# Replacements in a minibinder for IMP3

Target, U3 small nucleolar ribonucleoprotein protein IMP3 from Alveolata: MRQLKYHEQKLLKKVNLYSWKREYNERETKIARRYYIQDREDYVKYNRLCGYITKLVSGLRKLDPNDEFRIKATSELLNKLYHMGVISSRMSLEVIEHLPASAFCRRRLAVVLVQLKFCPDLKDAVTFIEQGHIRIGPNVIYDPAYHVSRDIEDFITWSQGSKIKRAIDKFNNTLDDFELLGN

Starting binder, a 72-residue minibinder: QDEEEDEEEQEKKKKKLQKLLKFIIEFLLKILDGGGDDDDEDAFEFIIELILEALDDRDEEFDEDEREERQQ

Modelled complex:
Amino acid sequence: MRQLKYHEQKLLKKVNLYSWKREYNERETKIARRYYIQDREDYVKYNRLCGYITKLVSGLRKLDPNDEFRIKATSELLNKLYHMGVISSRMSLEVIEHLPASAFCRRRLAVVLVQLKFCPDLKDAVTFIEQGHIRIGPNVIYDPAYHVSRDIEDFITWSQGSKIKRAIDKFNNTLDDFELLGN
Amino acid sequence: QDEEEDEEEQEKKKKKLQKLLKFIIEFLLKILDGGGDDDDEDAFEFIIELILEALDDRDEEFDEDEREERQQ
């Protein structure tokens, strides 16, 4: 049975933990249903990232719009989020000032498969991923929560060729594993 | 003449804000790049909350009263 230390409890009080968790759980459930999220902690992480981004934008706005640091930091942040596929525009801080957690949810591999028309719905997409039918480049990805950046999106394919090639290799190779030959 | 200390204090706060923002940006970009280990994630969350708290030390109150109201 683990308890928080005194200083940890004081830090949690400053975050207003109890009321934040209740409203958070309602939104968490709504998002988890919409995007078929298996691990509720994923929404927690997305929402925290969005909160951090919102506070960072608030801090950047306190600086002069012509400040060299503000301009550089804004560009780096927007470019990074754009390449992750979380935003569709890099025009200004307003794009990310109120970034919703759903922007991250939409980049989950299962959701991208539905968007790309690999699967008709999210339940099938998650099942296909977990069964190893989806690969990105040379690697089979088993995690439906895998984050798909803009660069990786073009390399998503079916692993059917690998499945067929593996079966052919098993048949041609003298594998000692009777499981492979017996069934 | 009595405002010279205010200008020096404001410049000092601006430099502090820039340093904190730079640290947070580098930290956030690392989180976005790596995803990180679960152990690193806990350390990141603690450090980020301390830094965000420092950014909010402009004497604005946090919503601790809201938490107490909801603890009925």

The site is mostly helical, with hydrophobic target residues such as L49, L56 and F69 flanked by charged R48, K55, D67 and K80. The binder's first helix lays L21, I25, L29 and L32 along this surface, while its second meets target R48, Y52 and K55.

Every structure and outcome here is a model's prediction, untested by experiment. Each mutant is made from the best design so far and compared with it.

## L52N, R58Y, F62K

Problem: What happens when binder L52, R58 and F62 become asparagine, tyrosine and lysine?

Solution: Predicted affinity stays about level, and the starting design remains. Originally L52 rests against target K55, R58 lies near the like-charged target K62, and F62 has no lasting contact. The mutant cannot be placed reliably, so its contacts are unknown.

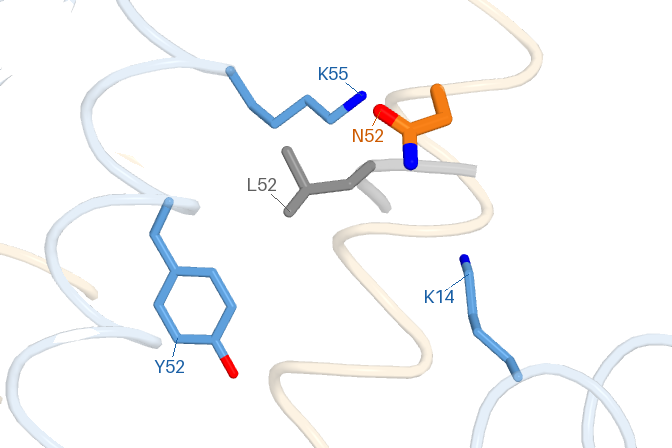
L52N near target Y52 and K55, with the old side chain gray, the new one orange and target residues blue. Here and below, any dashes link polar atoms that lie close in one sampled model; some don't hold up in repeat predictions, and the text doesn't count them.

## I25V, L32Y, E45D

Problem: How do two shorter side chains and a tyrosine fare?

Solution: Predicted affinity decreases, so the mutant is dropped. Binder I25 covers target L56 and A73, L32 sits among target L49, K80 and M84, and E45 pairs with target R48. Resizing them may spoil the fit, but the mutant's placement is too uncertain to tell.

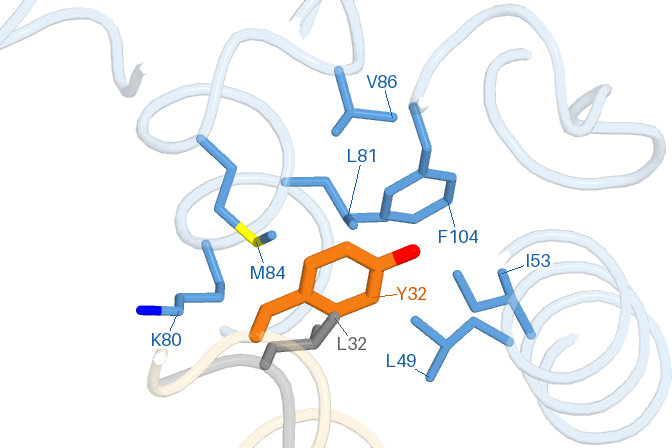
L32Y, laid onto the earlier pose, near target L49, K80 and M84.

## L29F

Problem: What does an aromatic ring do at binder position 29?

Solution: Predicted affinity increases, and L29F is carried forward. Leucine meets only target K80, whereas phenylalanine, in a shifted pose, also reaches target E76 and L77. The broader ring probably buries more nonpolar surface, including the carbon stems of the charged residues.

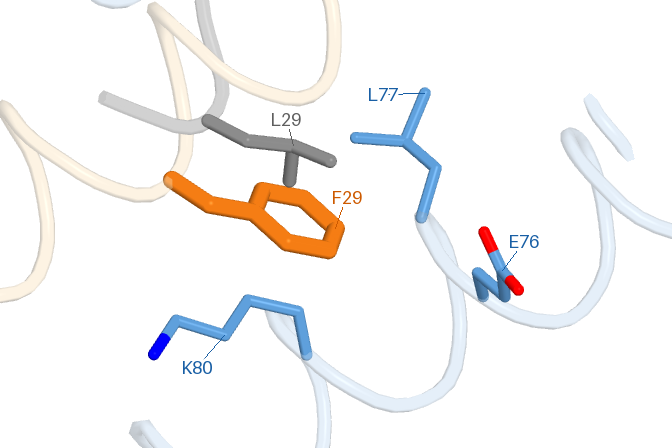
L29F with target E76, L77 and K80.

## E49K, L50A

Problem: What follows from reversing a charge and trimming its neighbor on the second helix?

Solution: Predicted affinity hardly moves, and neither replacement is kept. Binder E49 loses its salt bridge to target K55, and L50 its faint touch on target E8. Neither new residue makes a stable contact, suggesting that the bridge is dispensable.

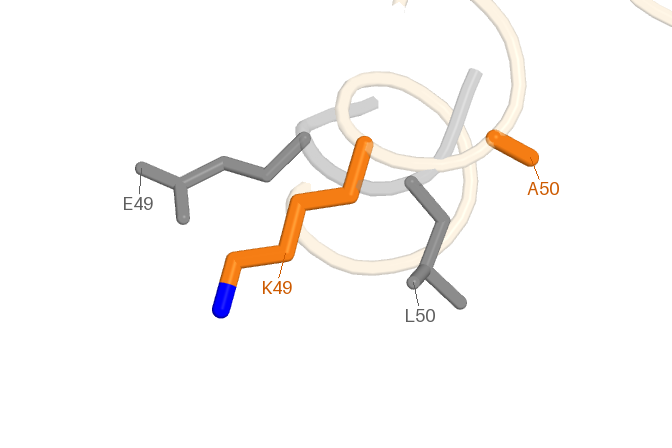
E49K and L50A, with the old binder laid onto the new pose.

## K14G

Problem: How does the binder respond to glycine at position 14?

Solution: By the model, this mutant is less likely to bind, and it is discarded. The salt bridge from binder K14 to target D67 disappears, and the binder shifts. The lost pairing may matter in this pose, though glycine also tends to destabilize helices.

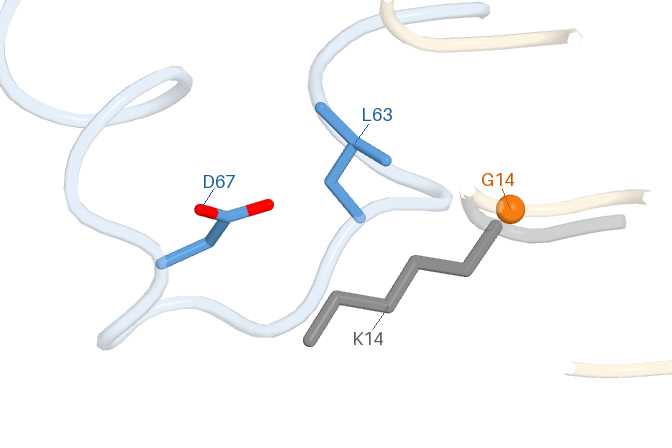
K14G near target L63 and D67.

## E45D, F46W, L52V

Problem: What comes of resizing three residues on the second helix?

Solution: Predicted affinity is essentially unchanged, so none is adopted. Binder position 45 trades packing against target Y52 for a salt bridge with target R48. W46 lacks phenylalanine's contact with target L4, and V52 only grazes target K55. The gains and losses may cancel.

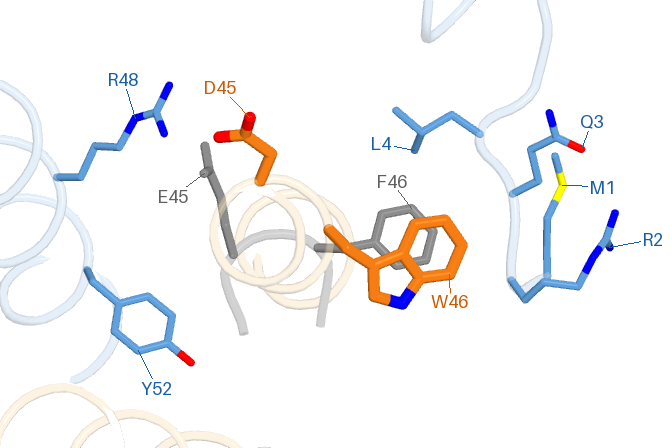
E45D and F46W near target L4, R48 and Y52.

## L52F

Problem: What does phenylalanine do at binder position 52?

Solution: The mutant is about as likely to bind, by the model, and is set aside. The ring lies against target K55 just as leucine does, so the extra bulk finds no new partner in this pose.

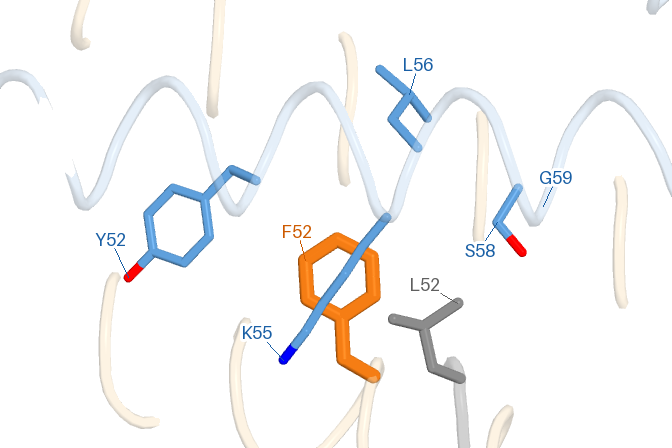
L52F with target K55, S58 and G59.

## F46D, E49Q

Problem: What if binder F46 becomes acidic and E49 neutral?

Solution: Predicted affinity holds steady, and the best design so far stands. D46 gives up phenylalanine's packing with target L4. Q49 merely brushes target Y52 and K55, where glutamate forms a salt bridge to K55. Neither original interaction appears essential.

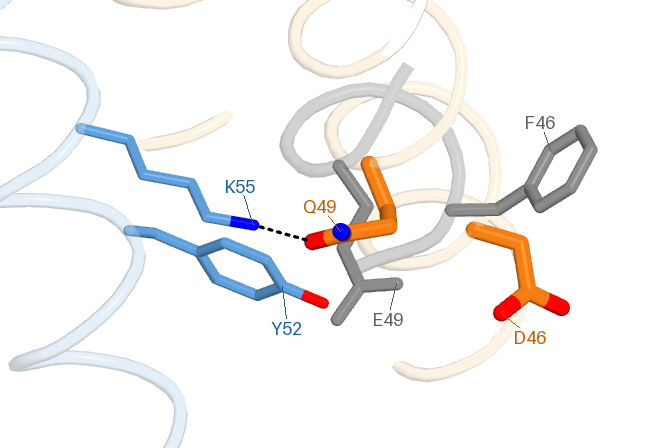
E49Q and F46D near target Y52 and K55, with the old binder laid onto the new pose.

## L28K, F44H, E53L

Problem: How does the binder take two polar residues and a new leucine?

Solution: Predicted affinity decreases, and all three are dropped. Binder L28 lightly touches target L49, I53, L56 and L77, while K28 packs against L49 alone. Position 44 has no stable contact either way, and L53 loses glutamate's contact with target H7. Binder Q18 also loses its hydrogen bond to target D67. A charge in hydrophobic surroundings is a plausible cause, but it is not tested alone.

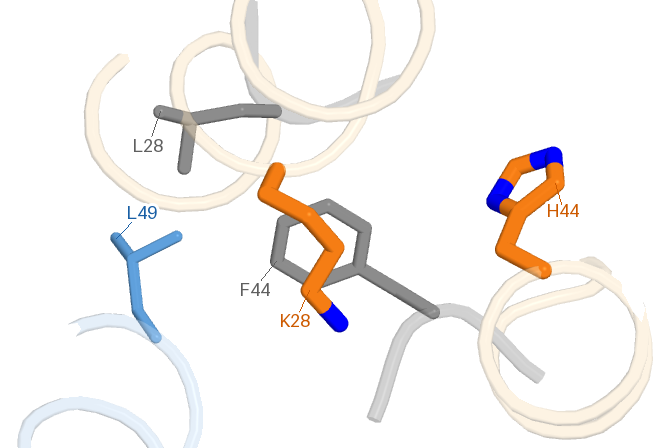
L28K and F44H with target L49, the old binder laid onto the new pose.

## Q18H, E26R, I48M

Problem: What do histidine, arginine and methionine do at these binder positions?

Solution: The model finds this mutant more likely to bind, and it becomes the best design so far. H18 retains glutamine's hydrogen bond to target D67 and packing with F69, but leaves target L63. Position 26 still has no stable contact. Flexible M48 reaches target K55 and L56, whereas isoleucine meets Y52. In the shifted pose, binder E41 packs against target Y52 and E45 hydrogen-bonds to it. The second helix may sit better, though no single replacement can be credited.

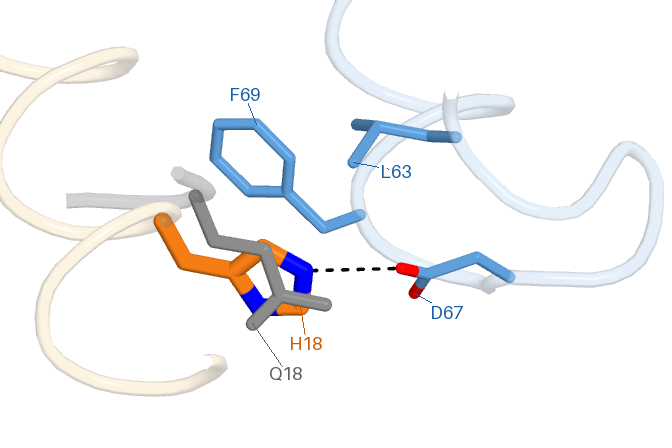
Q18H with target L63, D67 and F69.

## I24A, L52F

Problem: What happens when phenylalanine at 52 comes with alanine at 24?

Solution: Predicted affinity increases, and both are carried forward. Binder L52 by now only skims target K55, S58 and G59, while F52 packs against all three. Position 24 grazes target L56 before and after. Binder L21 gains target L60 and L63, and L28 gains target L56. Since L52F alone made no predicted difference earlier, the ring may need the altered pose or room left by alanine.

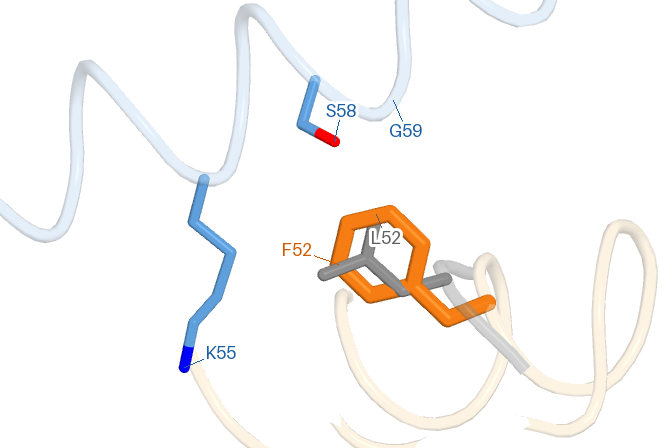
L52F with target K55, S58 and G59.

## F62W, R67E, Q72I

Problem: What is the effect of these replacements near the binder's C-terminus?

Solution: Predicted affinity is much the same, and they are not kept. None of these positions holds a contact with the target before or after, which probably explains the result.

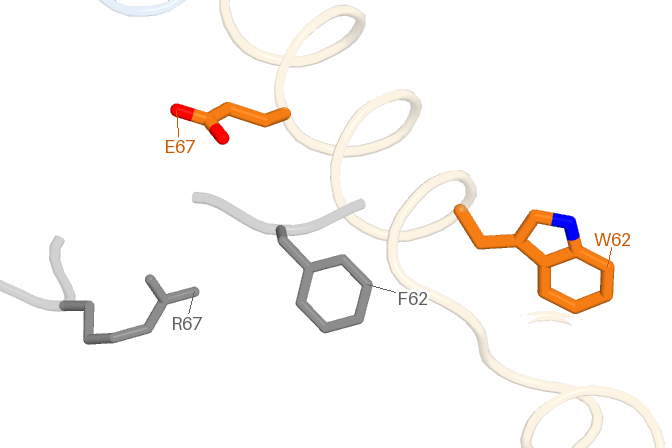
R67E and F62W, with the old binder laid onto the new pose.

## E45M, D65L

Problem: What if two of the binder's acids become hydrophobic?

Solution: No clear change in predicted affinity follows, so both are set aside. Binder E45 hydrogen-bonds to target Y52 and packs against it. M45 loses the bond but packs against both Y52 and target K55, perhaps an even trade. Position 65 stays out of contact.

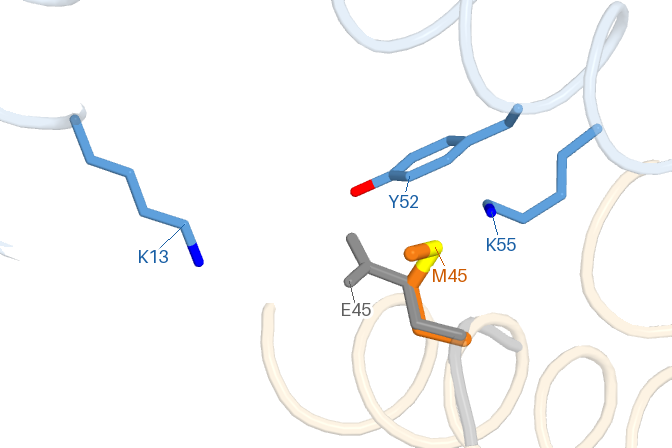
E45M with target Y52 and K55.

## D65L

Problem: What does D65L do alone?

Solution: By the model, binding is about equally likely, and the mutant is not adopted. Neither side chain engages the target. Binder L17 now meets target L63, and R58 hydrogen-bonds to the backbone of target K62, without evident benefit.

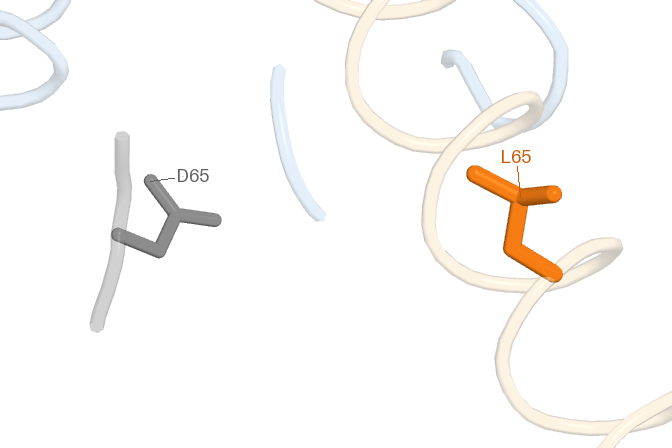
D65L, with the old binder laid onto the new pose.

## I25T, E45M

Problem: How does threonine at 25 combine with methionine at 45?

Solution: Predicted affinity stays similar, and the best design so far remains. Binder I25 packs against target L56 and A73, while the smaller, polar threonine scarcely reaches L56. M45 again swaps a hydrogen bond for contact with target K55. New interactions, including a salt bridge from binder D57 to target K62, may offset the lost packing.

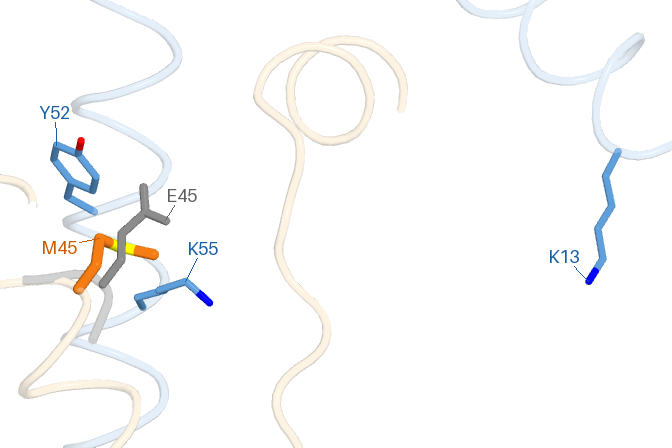
E45M with target Y52 and K55.

## K14E, D65R

Problem: What do charge reversals at binder positions 14 and 65 do?

Solution: Predicted affinity is about unchanged, and neither is kept. Binder K14 now only brushes target D67, so there is no salt bridge to lose. E14 puts a like charge near D67, apparently at little cost, and position 65 remains out of contact.

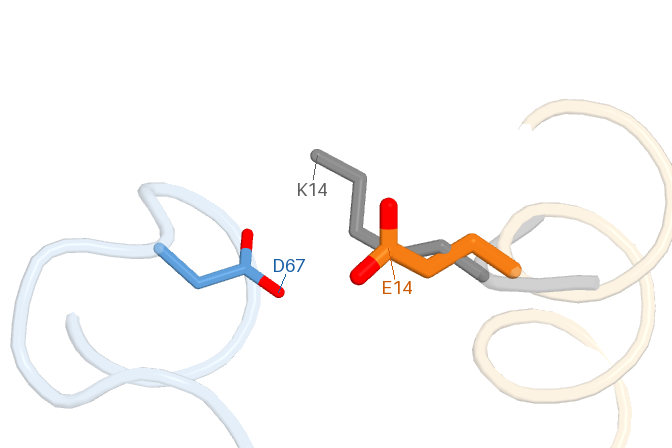
K14E with target D67.

## The final design

The overall best carries Q18H, I24A, E26R, L29F, I48M and L52F. Its modelled interface is confident, and it is predicted to be far more likely to bind than the starting design.

Final sequence: QDEEEDEEEQEKKKKKLHKLLKFAIRFLFKILDGGGDDDDEDAFEFIMELIFEALDDRDEEFDEDEREERQQ

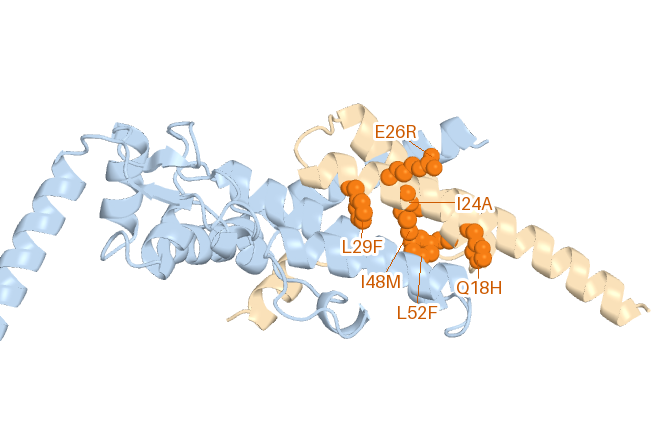
The final complex, with the target pale blue, the binder pale orange and replaced side chains as orange spheres.

## What this target wants

The predictions favor a hydrophobic stripe on the binder's first helix. L21, I25, L28 and L32 cover target L60, L56, I53 and L49 respectively, and aromatic F29 lies against target L77 and K80, the only gain traced to a single replacement. Polar residues bracket the stripe, with H18 hydrogen-bonding to target D67 and D33 pairing with target K80.

On the second helix, they favor nonpolar M48 and F52 together over target K55 to G59. Binder E41, F44 and E45 surround target Y52, and E41 also pairs with target R48. Methionine serves about as well at 45, and the C-terminal replacements tried offer no predicted gain.

The predictions argue against glycine at binder position 14. More tentatively, because these come with other replacements, they disfavor lysine at 28 and the combination of valine at 25, tyrosine at 32 and aspartate at 45.